The starting design was a helical minibinder of 68 residues, modelled with its first, second and fourth helices against the toxin RelE2 from Caulobacterales. Nothing here was measured; every structure and every effect is a prediction.

The target sequence: MAQVVWTWRALADLTAIRDYIGQFSPLAAQRMALRLKTAADSLAEYPERGRLATATLRELVVVPPYVIRYYVADGLVHIVRIRHAARL

The starting binder: MTLAEILNENQFIFIGYAIAKKKGLEELYKKIMRKFLRKKYGLSPATIERILRIAKKHHEVEKEDEQQ

This is the structural model for those sequences.
Amino acid sequence: MAQVVWTWRALADLTAIRDYIGQFSPLAAQRMALRLKTAADSLAEYPERGRLATATLRELVVVPPYVIRYYVADGLVHIVRIRHAARL
Amino acid sequence: MTLAEILNENQFIFIGYAIAKKKGLEELYKKIMRKFLRKKYGLSPATIERILRIAKKHHEVEKEDEQQ
């Protein structure tokens, strides 16, 4: 089972998403943050679950429009970003 | 303590590498990190070198991500 490493960038993304949704519903924000964190942590068991986005980076769609960008190296899953799929 | 826990607790390992690489101070960064990791966590030389390789890879991947 792989271990999961969260970057500061990914943690900041999660916080920003929680803050944004929280302007409309604190409960919905908490639920989304939990879904995103749970999905990222699940990559410990299934690290190749996300589709290749580049030669190195994979993306896991959790709840549209949010995706988790990550890579697998050295027996670790590295959570790099959590981003809005409609942003390019 | 797992490798992931050490990395999660010490995010400056990643940021420090990026700064050191940009300024041409990679060898100084490695010397400082080896001392820090040995003193704080008692890690073997092999584990420390693994952490340094992880920091380098992370920088490369972050640059790849920024180009999208």

At one end of the interface, binder Asn8 and Gln11 hydrogen-bonded to the target's backbone between Val4 and Trp8, while binder Leu7 and Phe14 covered target Val5. At the other, helix 4 ran past target Asp74, Tyr71 and Leu57 to Arg69. Each mutant was made from, and compared with, the best design so far, called the parent.

The first mutant changed Ala4 to Arg and Glu64 to Ser. The alanine had rested against target Gln3, and the glutamate had hydrogen-bonded to target Thr54 and Thr56. The modelled interface deteriorated sharply. No reliable pose emerged, so the cause remained unclear.

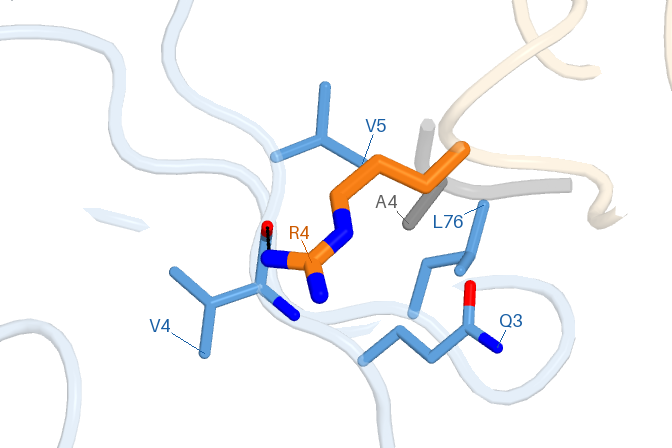
Ala4 to Arg near target Gln3 and Val5, with the old side chain gray, the new one orange and target residues blue. Each close-up shows one of several predicted models, with close polar atoms joined by dashes; a bond that most other predictions lack is treated as absent in the text.

Ala4 to Asn, again beside target Gln3, came with Ile54 to Arg, where helix 4 had leaned on target Asp74. This mutant was far inferior by the score and could not be placed with confidence. Position 4 may have had little room, though neither of its replacements was tested alone.

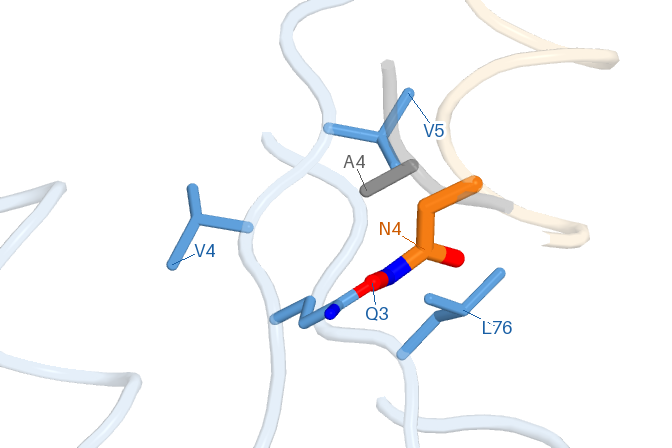
Ala4 to Asn near target Gln3, Val4 and Val5.

In helix 4, Lys57 to Tyr and Glu64 to Asp altered contacts with target Tyr71 and the two target threonines, respectively. The score was essentially unchanged. The new ring lay against target Tyr71 and Ala73, while the shorter acid found no steady partner, so gains and losses may have cancelled.

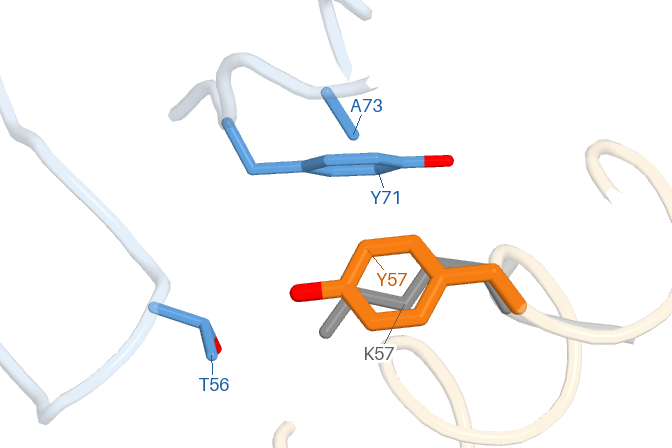
Lys57 to Tyr beside target Tyr71 and Ala73.

Helix 2 then received Gln11 to Tyr and Ile15 to Tyr. The glutamine had bonded to the backbone of target Trp6 and Trp8; the isoleucine had lacked a lasting contact. The modelled interface held about level. Both tyrosines met target Trp8, perhaps making up for the lost hydrogen bonds with aromatic packing, and the parent was kept.

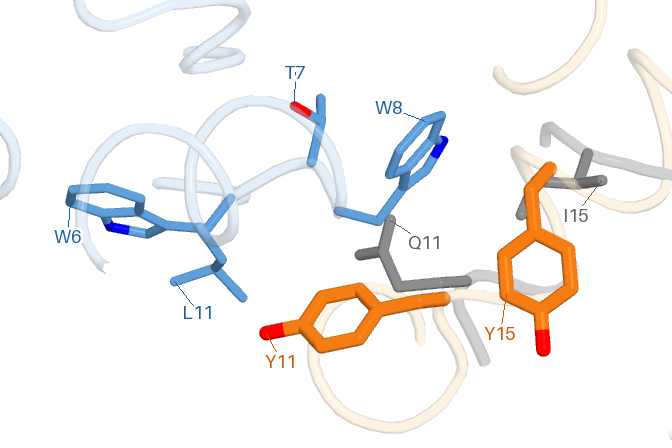
Gln11 to Tyr and Ile15 to Tyr around target Trp8 and Leu11.

Asn8 to Ile, alone, replaced the helix 1 amide that bonded to the backbone of target Val4 and Trp6. The mutant was inferior by the score. Isoleucine only grazed that strand, probably because a hydrocarbon side chain cannot satisfy backbone NH and carbonyl groups.

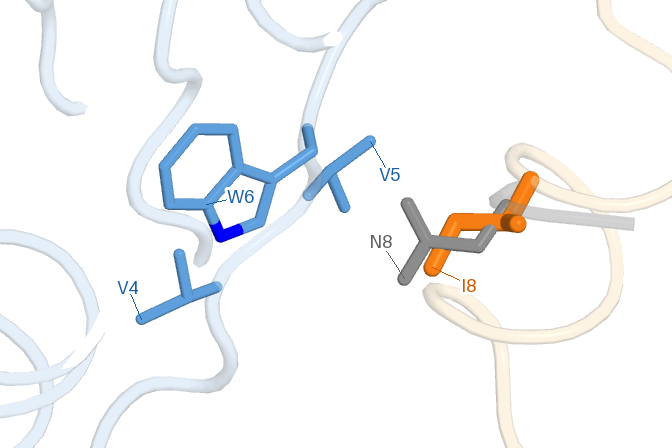
Asn8 to Ile along target Val4, Val5 and Trp6.

Gln68 to Ser changed the binder's terminal residue, which had lain against target Arg69. The modelled interface improved, and this mutant became the parent. Serine hydrogen-bonded to that arginine, and binder Glu64 gained a bond to the backbone of target Thr56, suggesting that a small hydroxyl seated this end better.

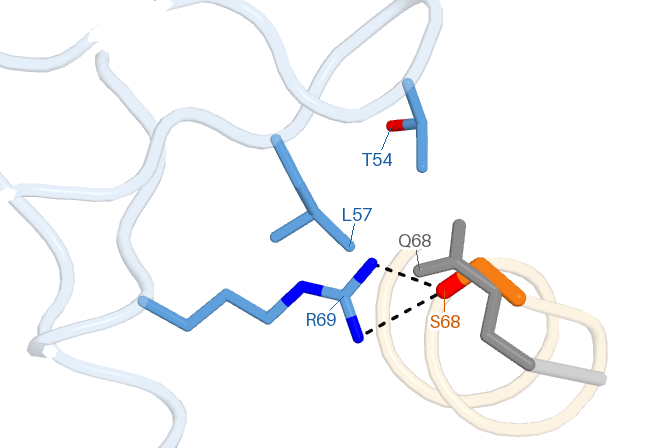
Gln68 to Ser beside target Arg69.

Asn8 to Lys altered the backbone-binding amide again, together with His58 to Glu, where the histidine had touched target Thr7 and bonded to target Tyr71. The modelled interface deteriorated. Lysine made no stable contact and glutamate kept only the threonine, so lost hydrogen bonds were a plausible cause.

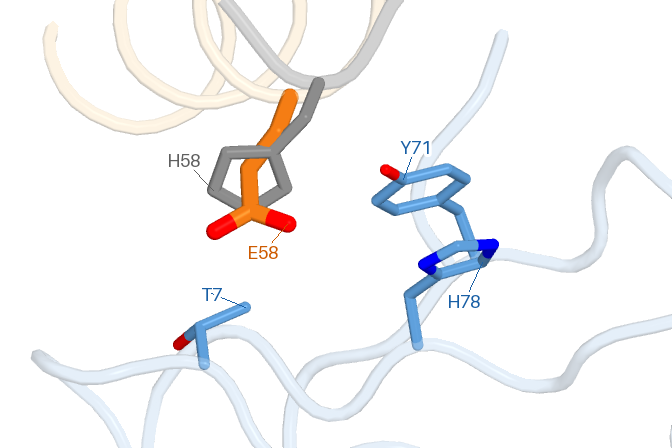
His58 to Glu among target Thr7, Tyr71 and His78.

Next came Lys57 to Arg and His58 to Arg. The lysine had by then only brushed target Tyr71, to which the histidine bonded. Superior by the score, this pair was carried forward. Binder Arg58 preserved the histidine's contacts, while binder Arg57 reached target Ala73 and formed a salt bridge with target Asp74, a possible source of the gain.

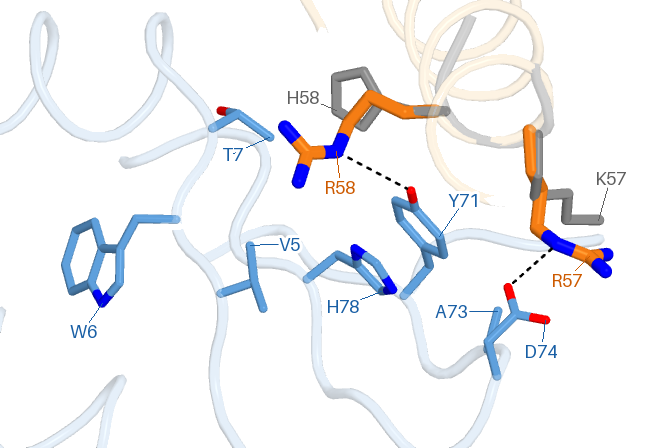
Lys57 to Arg and His58 to Arg near target Thr7, Tyr71, Ala73 and Asp74.

Asn8 to Glu and Arg58 to Gln replaced the partners of the target's strand backbone and Tyr71, respectively. The result was inferior by the score. Glutamate held the backbone of target Trp6 but lost Val4, probably because a carboxylate cannot donate a hydrogen bond, and glutamine lost the tyrosine.

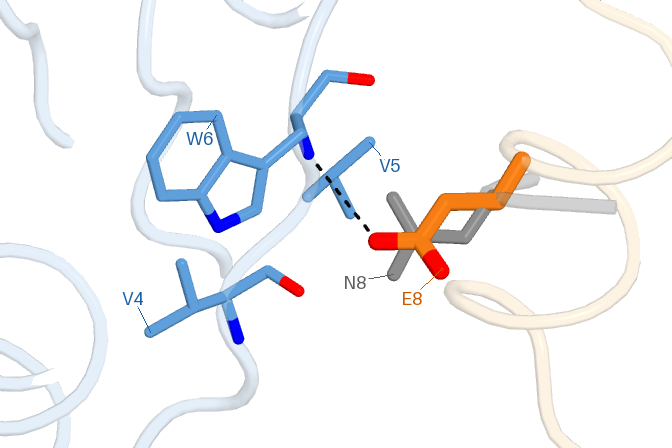
Asn8 to Glu along target Val4, Val5 and Trp6.

Thr2 to His changed a loop residue bonded to target Gln3, and Arg58 to Ser changed the contact with target Thr7 and Tyr71. Here the modelled interface deteriorated greatly. Histidine retained the old contacts but serine scarcely reached the target, pointing to lost bulk at position 58.

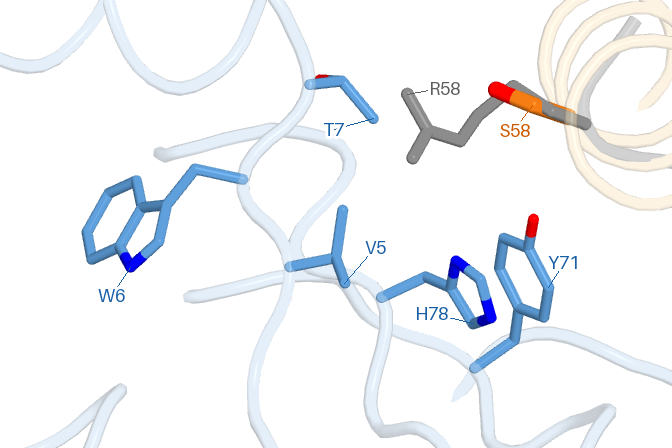
Arg58 to Ser near target Thr7 and Tyr71.

Ile54 to His, against target Asp74, was paired with Asp65 to Gly, where the acid had bridged to target Arg69 and Arg81. By the score, the mutant was much inferior. Histidine gained a bond to target His78, but glycine lost the salt bridges and may also have loosened the helix.

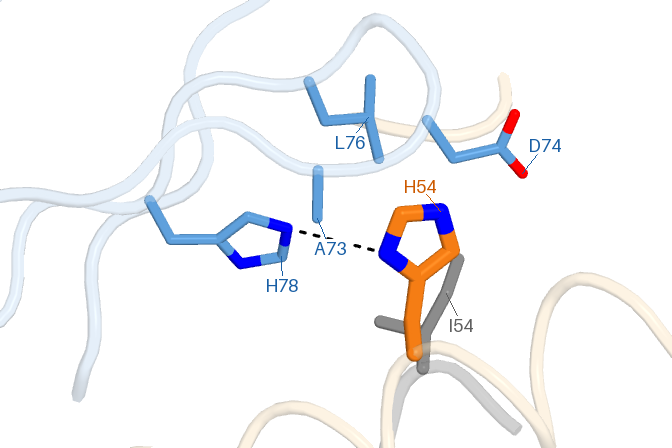
Ile54 to His among target Asp74, Leu76 and His78.

Arg58 to Ile revisited the contact with target Thr7 and Tyr71, alongside Gln67 to Ala, at a site with no steady partner. The modelled interface improved, and both replacements entered the parent. Isoleucine settled against target His78, binder Phe12 and Phe14 gained contacts, and alanine stayed off the target. Nonpolar packing at position 58 apparently could replace the hydrogen bond, though alanine's preference for helices may have contributed.

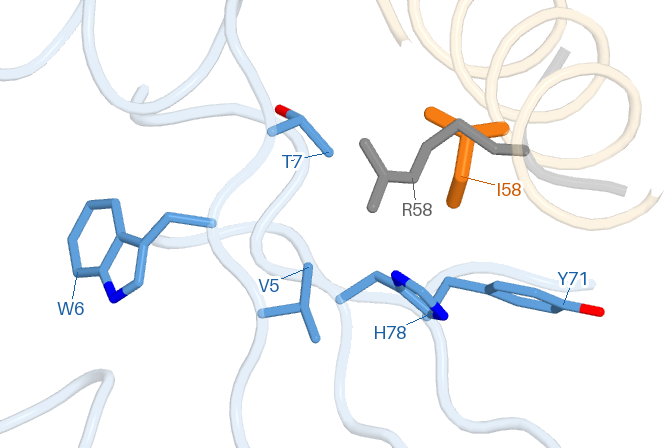
Arg58 to Ile near target Thr7, Tyr71 and His78.

Gln11 to Trp and Val61 to Ser followed. The glutamine had bonded to the backbone of target Trp6, and the valine had nestled among target Leu57, Tyr71 and Val80. This mutant proved far inferior by the score. Tryptophan touched only target Trp8, while serine bonded to target Thr56 but left the tyrosine and valine, probably uncovering a hydrophobic patch.

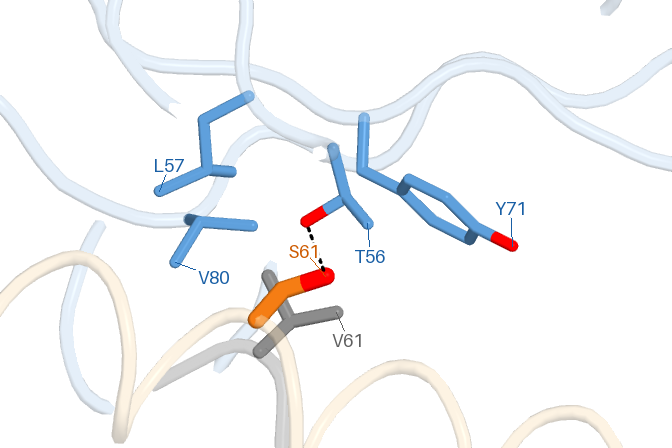
Val61 to Ser among target Thr56, Leu57, Tyr71 and Val80.

Leu7 to Asp replaced a residue covering target Val5, and Arg50 to Phe one that skimmed target Asp74. The modelled interface deteriorated severely, leaving no dependable pose. A charge against nonpolar valine was a plausible cause, but was not tested separately.

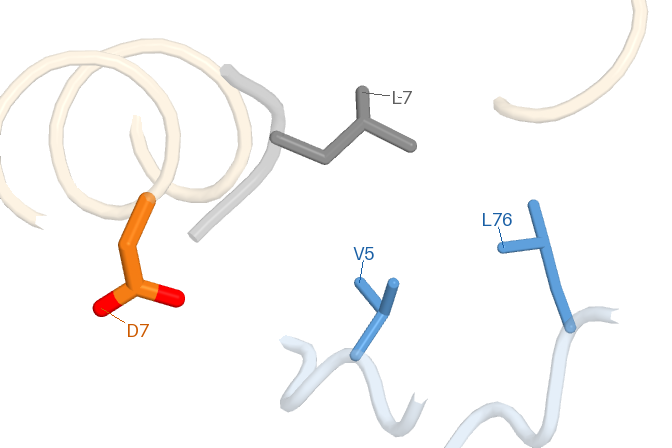
Leu7 to Asp, laid onto the parent's pose, near target Val5 and Leu76.

Asn8 to Tyr and Glu64 to His changed the residues bonded to the target's strand backbone and its threonine loop. The mutant was greatly inferior by the score. Its placement was uncertain, so a poor fit of rings at these polar sites remained a conjecture.

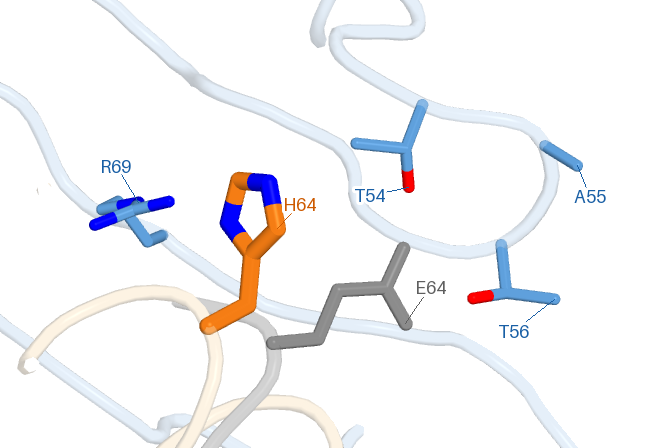
Glu64 to His near target Thr54 and Thr56.

Thr2 to Asp, beside target Gln3, accompanied Arg57 to Thr, where the arginine now bonded to target Tyr71. The modelled interface deteriorated. Aspartate gained a hydrogen bond to the glutamine, but threonine merely touched the tyrosine, perhaps being too short to bond with it.

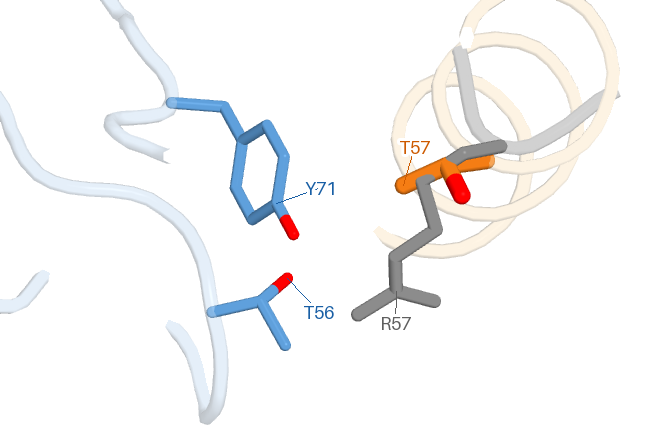
Arg57 to Thr near target Thr56 and Tyr71.

Arg50 to Asn altered a faint contact with target Asp74, while Asp65 to Trp replaced the acid that now paired with target Arg69, Arg81 and Arg83. The score rated this mutant far inferior. Asparagine had no steady partner, and tryptophan spread over target Ala53, Thr54 and Leu57, packing that apparently could not replace the salt bridges.

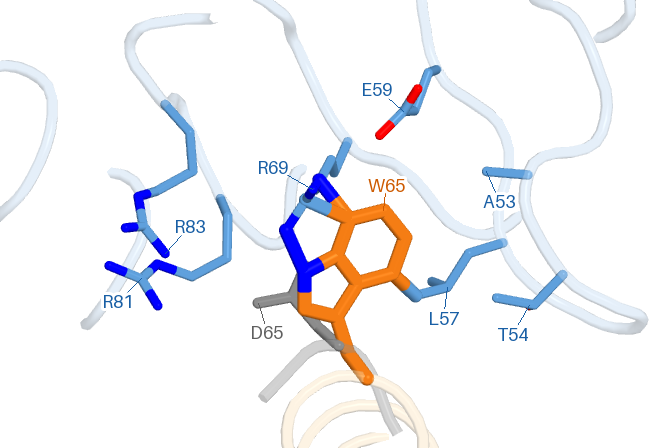
Asp65 to Trp near target Leu57, Arg69, Arg81 and Arg83.

Ile15 to Lys, by now against target Trp8, was combined with Asp65 to Ala at the same arginine cluster. The modelled interface deteriorated markedly. Lysine still touched the tryptophan, whereas alanine offered only a backbone hydrogen bond to target Arg69, again implicating the missing negative charge.

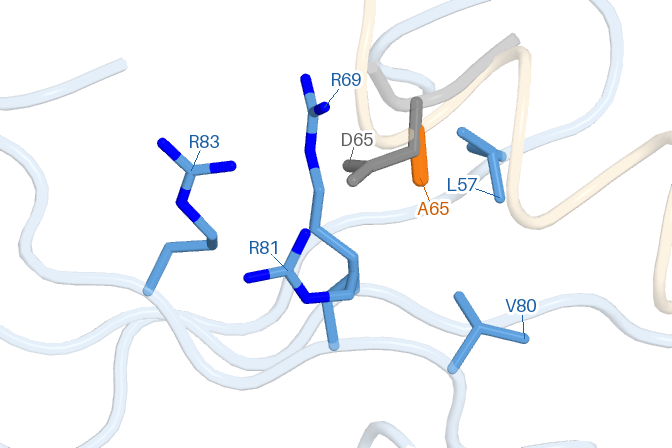
Asp65 to Ala near target Arg69, Arg81 and Arg83.

Glu62 to Asp and Glu64 to Asp shortened two acids, the first lightly touching target Thr7, Arg9 and Val80, the second bonded to and resting on target Thr54 and Thr56. The mutant was far inferior by the score. Binder Asp62 stayed marginal, and Asp64 kept the bonds but lost the packing. These small changes did not fully explain the drop, particularly as an earlier mutant had tolerated Asp64.

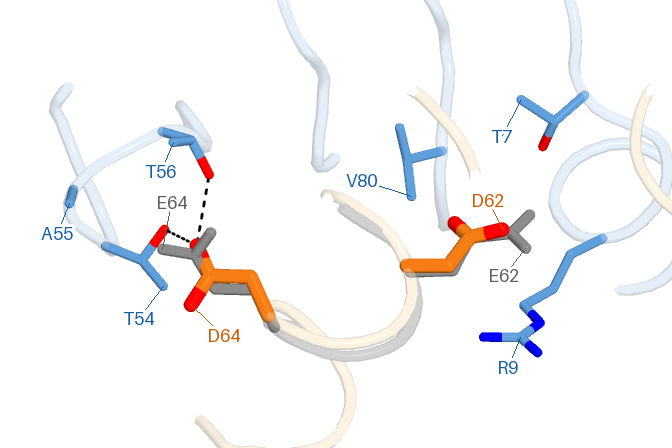
Glu62 to Asp and Glu64 to Asp near target Arg9, Thr54, Thr56 and Val80.

The best design therefore differed from the start by Lys57 to Arg, His58 to Ile, Gln67 to Ala and Gln68 to Ser. It was far superior to the start by the score, and its interface was predicted with confidence.

Its sequence: MTLAEILNENQFIFIGYAIAKKKGLEELYKKIMRKFLRKKYGLSPATIERILRIAKRIHEVEKEDEAS

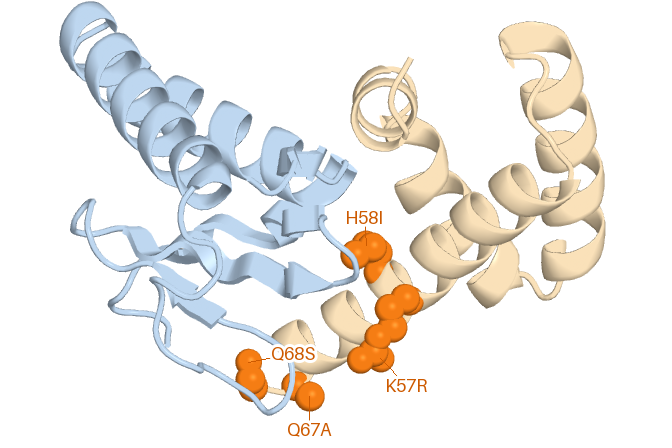
The final complex, with the target pale blue, the binder pale orange and the side chains that differ from the start as orange spheres.

Along the target's first strand and the adjoining helix, the predictions favored an amide at binder position 8, able both to donate and to accept backbone hydrogen bonds. Around it, nonpolar binder residues 7 and 14 covered target Val5, and 12 and 15 covered target Trp8. Binder Gln11 added a backbone bond, although tyrosines at 11 and 15 together were tolerated.

On the binder's fourth helix, the predictions favored Asp65 facing the target's arginine cluster, Val61 on its hydrophobic patch and Glu64 at its threonine loop. They also favored binder Arg57 at target Tyr71, a substantial side chain such as isoleucine at 58, and a terminal serine at target Arg69. Mutants fared worse when they replaced Asn8, removed the charge at 65, put a charge at 7 or shrank 58 or 61 to serine. Most replacements came in pairs, however, so only the preferences at positions 8 and 68 were tested in isolation.